Researcher: The target is the toxin-antitoxin biofilm protein TabA: MIYGQLENMAHEISVVPGIVLEGLRFLEGKDFASLPAGRIDIDGDRVFALVQDYRTKPETEVRPEAHSRYLDIQFIASGCEKIGFASSTDAPPAVEDYSEERDIRFYDHVPHESSLLMTAGSYAVFFPWDIHRPGCSISEPCDVRKILVKIDMHHNR

The starting minibinder is: RRLRFSDLTPEEYDELLREAFGPDGEEEIARIRRMAAKSDPPAPYGQPPSWLFNALSESDWYRRRAQ

Computed backbone of the complex, before any changes:
């Protein structure tokens, strides 16, 4: 898991993996308010973005999830949320596993979950071994625009 | 101005599911509904997982409203 601020990207370039840097460069210089909601192809199914508008909900209403093929770069364009995070090490088995069909598995309970405070300009990178609980209210429900960049881990080697 | 899935009524969400998956998608829609019913609380349709968002966001119904 990587947690950072897009405005610090010039300092982070030298220390982030090249696959992550590709996604961060897509986010540079965008007018986030003018982006259309929905899917943006960056490189077909290898790299794409989902521009999502939603209202956060209590963390008890969000299931922890993980992916097996794609990494996530979750970038907050406006609003705020917290994202729960736990390593898959010592996690209980997923209670529902749609990895083959949908590239997603869900967990009921994850031990030692941390919270990432996400505000406008924040990004978080979740690799396939990172369990995350996105879209949680910090306190009250908040309107969020998120740009979710998905990058295929298997194609990029 | 921005379309959010949490703002849809159950009827609007069902209309979106049918448009996105078409007449041959009834089994897939039933599977999606069973998955949603396991949420606590079972939201009528908050923010979908990314794979479902991807499928729904490509429908004409969504594109007309999400400008």
């Amino acid at each position: 898991m990587i947690y950072g601020q897009l405005e610090n990207m010039a300092h982070e370039i030298s220390v982030v993996p090249g696959i992550v840097l590709e996604g961060l460069r897509f986010l540079e210089g965008k007018d986030f308010a003018s982006l259309p909601a929905g899917r943006i192809d960056i490189d077909g199914d290898r790299v794409f973005a989902l521009v999502q508008d939603y209202r956060t909900k209590p963390e008890t209403e969000v299931r922890p999830e993980a992916h097996s093929r794609y990494l996530d770069i979750q970038f907050i364009a406006s609003g705020c949320e917290k994202i729960g995070f736990a390593s898959s090490t010592d996690a209980p088995p997923a209670v529902e596993d749609y990895s083959e069909e949908r590239d997603i598995r869900f967990y009921d309970h994850v031990p030692h979950e941390s919270s990432l405070l996400m505000t406008a300009g924040s990004y978080a990178v979740f690799f396939p071994w990172d369990i995350h609980r996105p879209g949680c209210s910090i306190s009250e429900p908040c309107d969020v625009r998120k740009i979710l960049v998905k990058i295929d881990m298997h194609h990029n080697r | 101005r921005r379309l959010r899935f949490s703002d849809l009524t159950p009827e609007e969400y069902d209309e979106l599911l049918r448009e996105a998956f078409g007449p041959d998608g009834e089994e897939e829609i039933a599977r999606i509904r069973r998955m949603a019913a396991k949420s606590d609380p079972p939201a009528p349709y908050g923010q979908p997982p990314s794979w479902l968002f991807n499928a729904l966001s490509e429908s004409d119904w969504y594109r007309r409203r999400a400008q």

Modeller: All structures and binding outcomes here are predictions, with no measurements behind them.

Researcher: Binder R2 lies against target D53 and R145, while binder D40 grazes target T60 and E61. Does R2V/D40T at least match the starting design?

Modeller: No, it is predicted to fall short. No reliable pose emerges to show which swap is responsible.

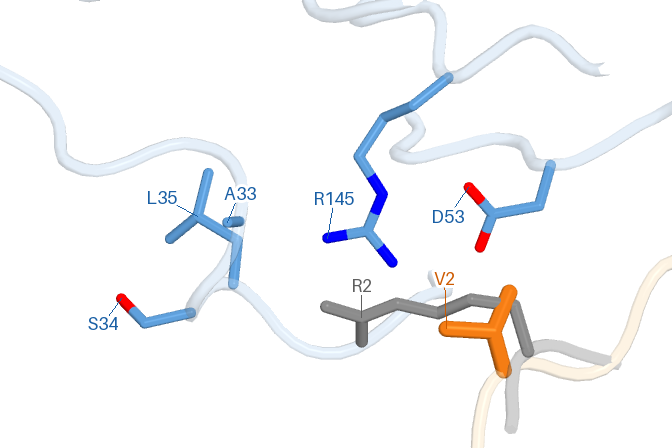
R2V near target D53 and R145, with the old side chain gray, the new one orange and target residues blue. Dashes in these pictures mark polar contacts in a single prediction; the text counts only contacts that most of the models share.

Researcher: Binder R31 sits near the like-charged target R102, and binder Q47 rests on target Y54. Could R31E/Q47N cost some grip?

Modeller: No, the modelled grip tightens, making this the parent sequence. N47 keeps that contact and hydrogen-bonds to the backbone of target R55. E31 only brushes target Y98 and R102, but probably relieves repulsion. Either swap could be helping.

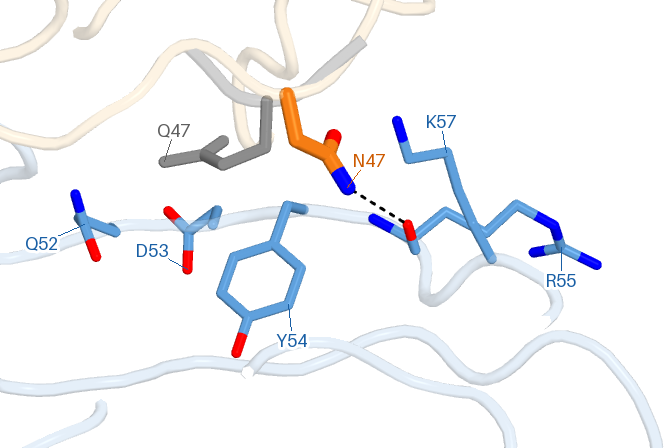
Q47N beside target Y54 and R55.

Researcher: Binder N54 hydrogen-bonds to target R39 and touches L50. Does N47Q/N54E, which also reverses the swap beside target Y54, weaken binding?

Modeller: Yes, in the prediction. Q47 hydrogen-bonds to target Q52 and K146, and E54 forms a salt bridge with target R39. However, binder E58 loses its own bridge to that arginine and binder Y62 leaves target A37, perhaps outweighing the gains.

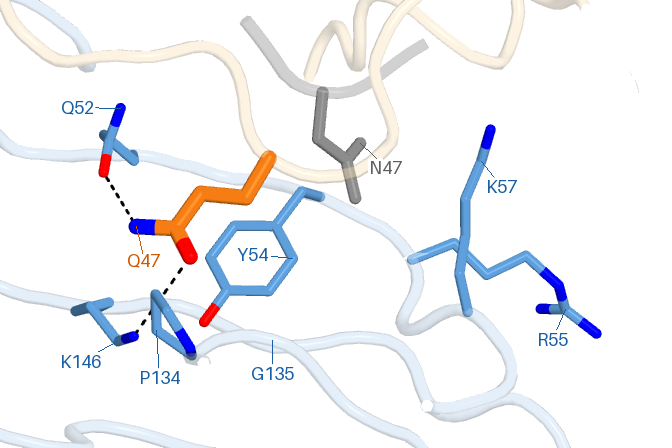
N47Q among target Q52, Y54 and K146.

Researcher: Binder R2 now pairs with target D53 and hydrogen-bonds to S78, while binder S57 meets target G38. Is R2Y/S57Y stronger or weaker than the parent sequence?

Modeller: Far weaker, by prediction, with no dependable pose. Losing the arginine's charge or crowding the target's glycine could explain it.

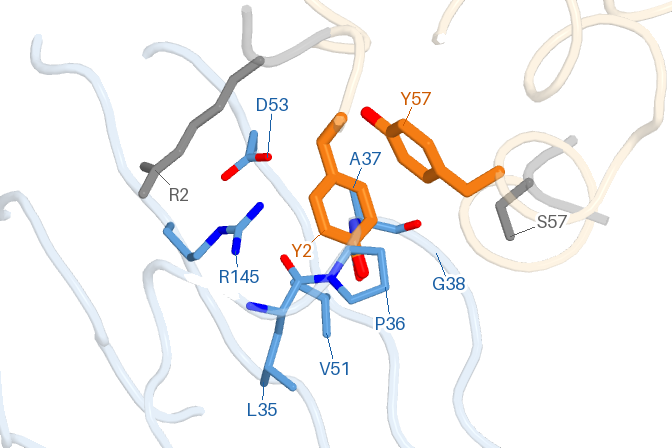
R2Y/S57Y laid onto the parent's pose, near target G38 and D53.

Researcher: I need something at least as good as the parent sequence. Does S57T alone, against target G38, clear that bar?

Modeller: Yes, it is predicted to surpass it and is carried forward. T57 only skims the glycine. Binder P49 and S50 gain packing on target I104 and K150, while binder N47 and N54 lose hydrogen bonds. These mixed changes don't readily explain the improvement.

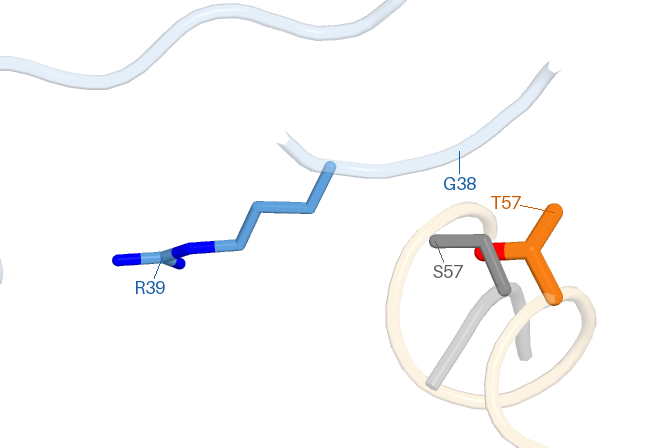
S57T beside target G38 and R39.

Researcher: Binder E28 and K38 form salt bridges with target R102 and E96, respectively. Could E28W/K38R loosen the grip?

Modeller: Yes, the computed grip loosens greatly, and the binder's placement becomes uncertain. Tryptophan removes a charge whereas arginine keeps one, so E28W is suspect, but neither swap is isolated.

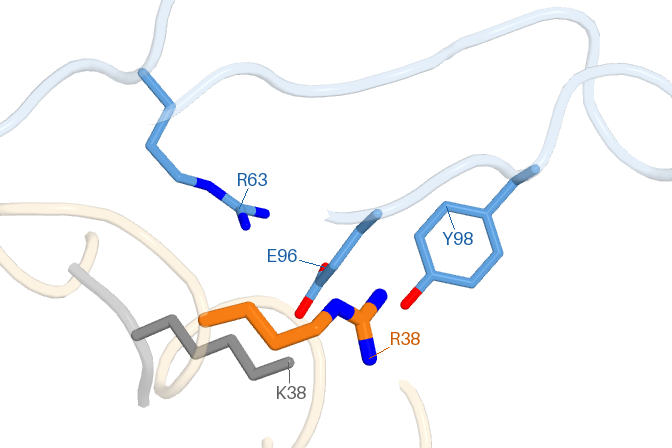
K38R laid onto the parent's pose, near target R63, E96 and Y98.

Researcher: Binder P41 rests against target E61, and binder R2 pairs with target D53. Does R2Q/P41K weaken binding?

Modeller: Yes, predicted binding drops sharply, leaving no trustworthy pose. Glutamine cannot keep the salt bridge, and replacing proline may alter the local backbone.

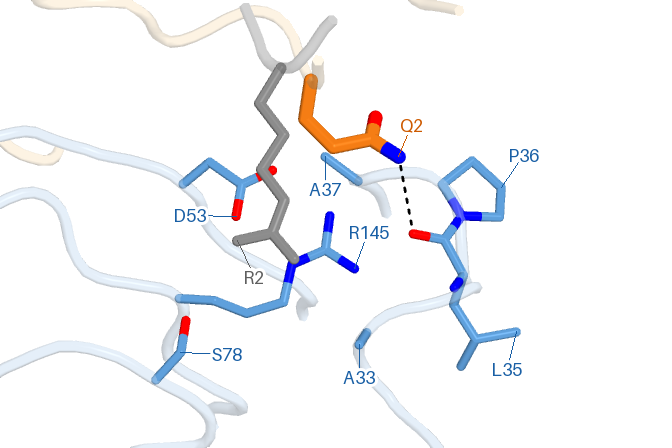
R2Q near target D53, S78 and R145.

Researcher: Binder S39 in helix 2 and P44 in helix 3 have no consistent target contact. Is S39L/P44F stronger or weaker?

Modeller: Much stronger in the model, so it becomes the parent sequence. L39 settles against target R63, plausibly covering that side chain's nonpolar stretch, and binder D40 now presses on target E61. F44 finds no lasting target partner, so any contribution is probably indirect.

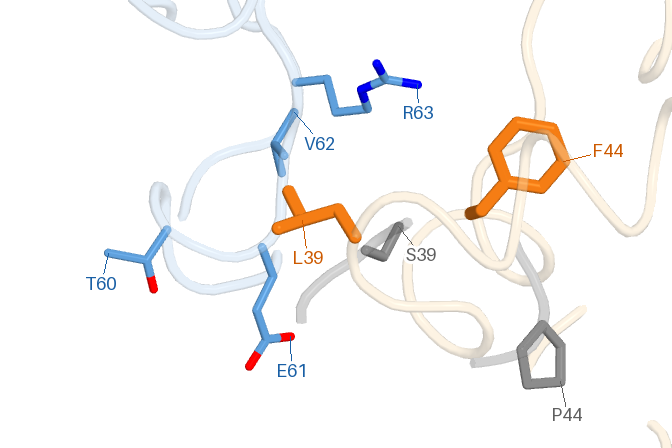
S39L/P44F with target E61, V62 and R63.

Researcher: Binder N54 now only grazes target R39 and L50. Does N54E alone measure up to the parent sequence?

Modeller: Yes, it roughly matches it in predicted binding, but isn't kept. E54 bridges to target R39 and contacts L50; the cost of shedding water may cancel the attraction. This hints that N47Q drove the earlier paired loss, though in a different parent.

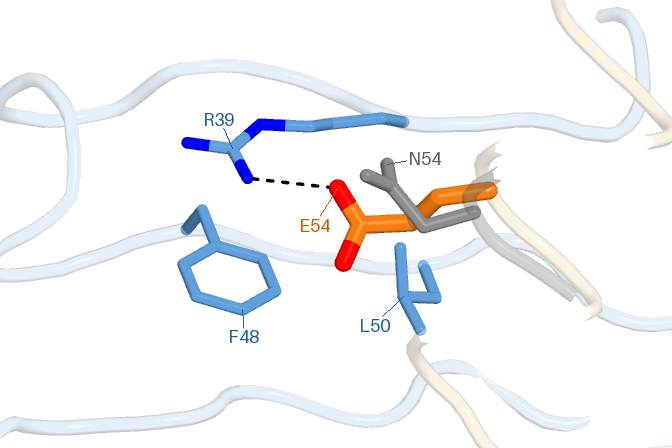
N54E beside target R39, F48 and L50.

Researcher: Binder M35 leans on target Y98, and binder A43 brushes target K57 and E61. Could M35G/A43G cost some grip?

Modeller: Yes, the expected grip is far looser. Neither glycine holds a target contact, and packing on target E96 and I104 is lost too. Glycine may also destabilize both helices.

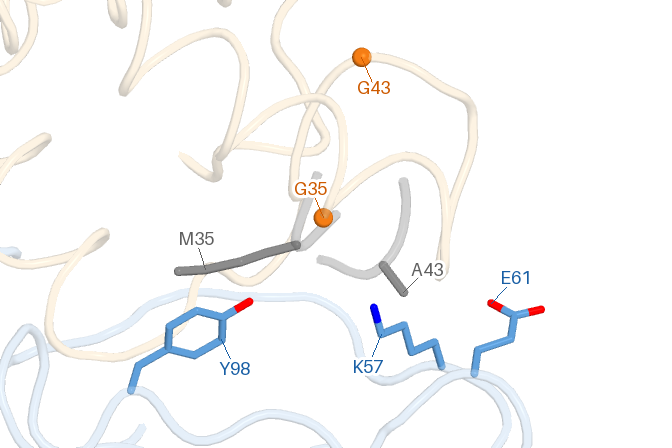
M35G/A43G with target K57, E61 and Y98.

Researcher: Binder R2 sits between target D53 and R145, and binder N54 still skims target R39 and L50. Does R2D/N54W weaken binding?

Modeller: Yes, severely, according to the prediction. D2 gains a salt bridge with target R145 but faces the negative D53, which may be a poor trade. W54 lies against target R39, and its bulk could also contribute.

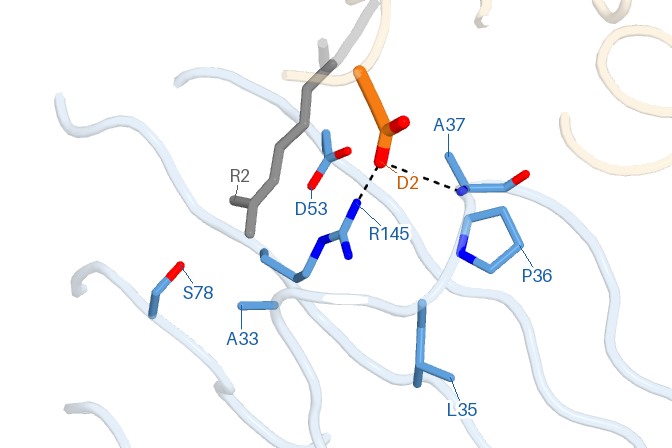
R2D near target D53 and R145.

Researcher: Binder D40 touches the like-charged target E61, and binder N47 rests on target Y54. Is D40G/N47L stronger or weaker?

Modeller: Stronger, as computed, and it is the new parent sequence. L47 fits against target Q52 and Y54, G40 drops out of contact, and binder L39 and A43 gain target E96 and V62. Reduced repulsion and better nonpolar packing are both plausible reasons.

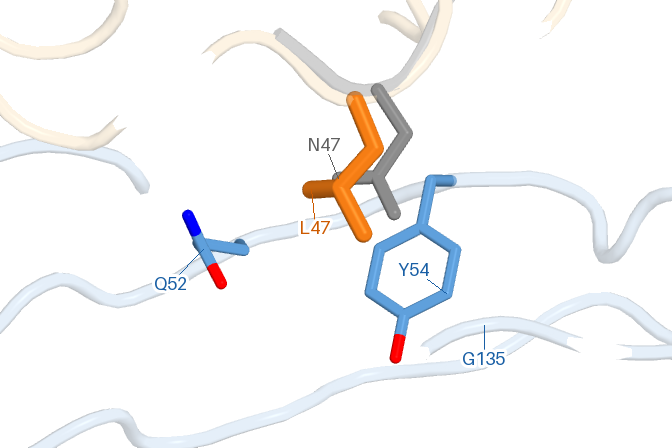
N47L beside target Q52 and Y54.

Researcher: Binder P49 contacts target I104, and binder R2 holds target D53 and S78. Is R2E/P49Y at least as good as the parent sequence?

Modeller: No, it is predicted to fall far short, without a credible pose. Glutamate might repel target D53, and tyrosine might not fit the proline's place in the loop.

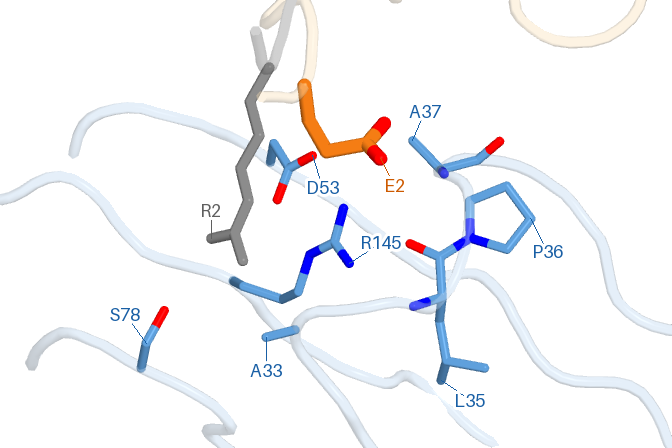
R2E laid onto the parent's pose, near target D53, S78 and R145.

Researcher: Binder A43 and W51 lie against target V62 and R102, respectively. Could A43N/W51D cost some grip?

Modeller: Yes, the modelled grip loosens. Both contacts persist, and D51 even adds a salt bridge to target R102. Perhaps that cannot replace tryptophan's broad surface, though A43N may share the blame.

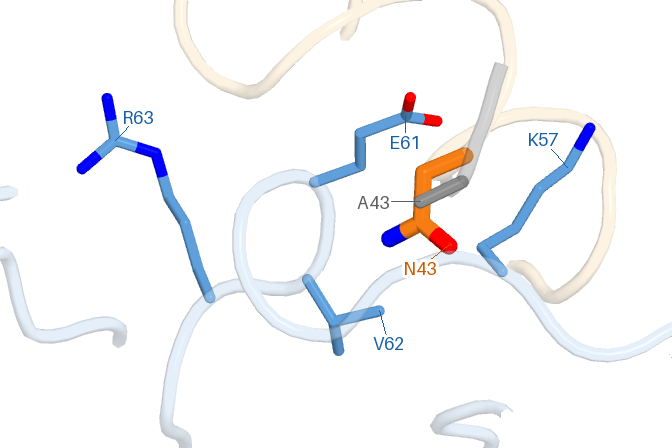
A43N near target E61 and V62.

Researcher: Binder E31 now bridges to target R102, as binder R2 does to target D53. Does R2K/E31P weaken binding?

Modeller: Yes, the predicted loss is large and the pose unresolved. Proline removes the charge and probably distorts helix 2, so lysine's own effect remains unknown.

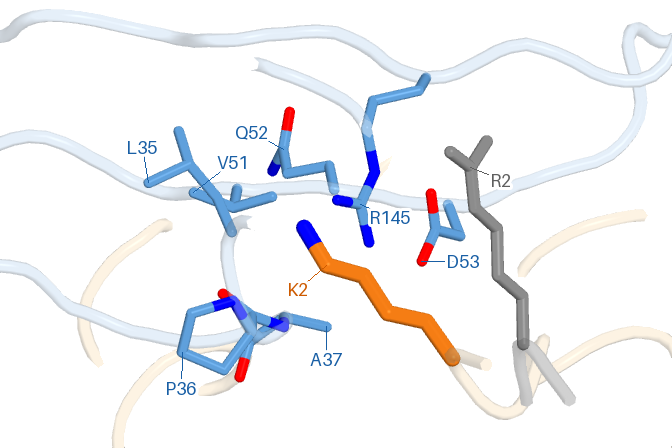
R2K laid onto the parent's pose, near target D53 and R145.

Researcher: Binder R4 lies along target D53 and Y54 and pairs with D143. Binder L39 touches target R63, E96 and F106. Is R4G/L39N stronger or weaker?

Modeller: Weaker in the model. N39 keeps those neighbours and adds hydrogen bonds to target R63 and Y98, but G4 scarcely reaches target D53. The lost arginine contacts, or a polar group replacing leucine, may be responsible.

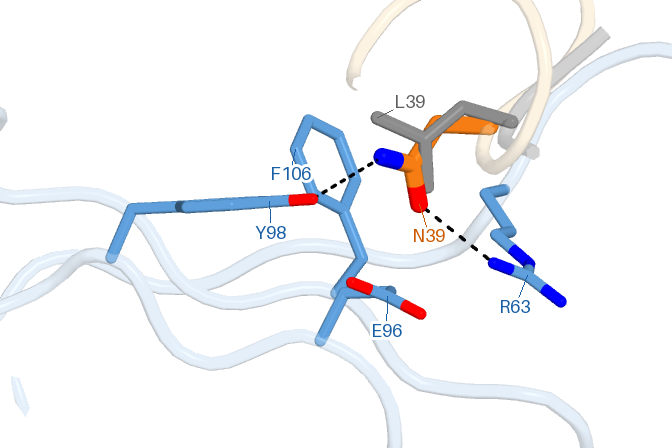
L39N among target R63, E96, Y98 and F106.

Researcher: Which variant ranks highest overall?

Modeller: The one carrying R31E/S39L/D40G/P44F/Q47L/S57T. It is predicted to bind far better than the start, with a confidently modelled interface: RRLRFSDLTPEEYDELLREAFGPDGEEEIAEIRRMAAKLGPPAFYGLPPSWLFNALTESDWYRRRAQ

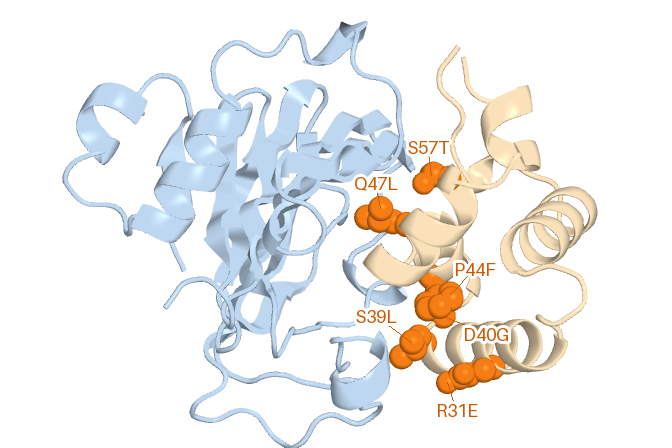
The final complex, with the target pale blue, the binder pale orange and side chains that differ from the start as orange spheres.

Researcher: What does TabA want from a binder?

Modeller: The predictions favor complementary charges: binder arginines at 2 and 4 for target D53 and D143, glutamates at 28 and 31 for target R102, and a positive residue at 38 for target E96. They also favor nonpolar packing, with binder M35 on target Y98, L39 on target R63 and F106, L47 on target Y54, P49 on target I104, W51 on target R102 and F53 on target L50. Threonine suits binder position 57.

They argue against like charges facing target E61 or R102, and against introducing glycine or proline into helix 2. Every variant replacing binder R2 fares worse, although each carries a second swap. An extra salt bridge or hydrogen bond does not guarantee better predicted binding, especially when existing contacts are given up.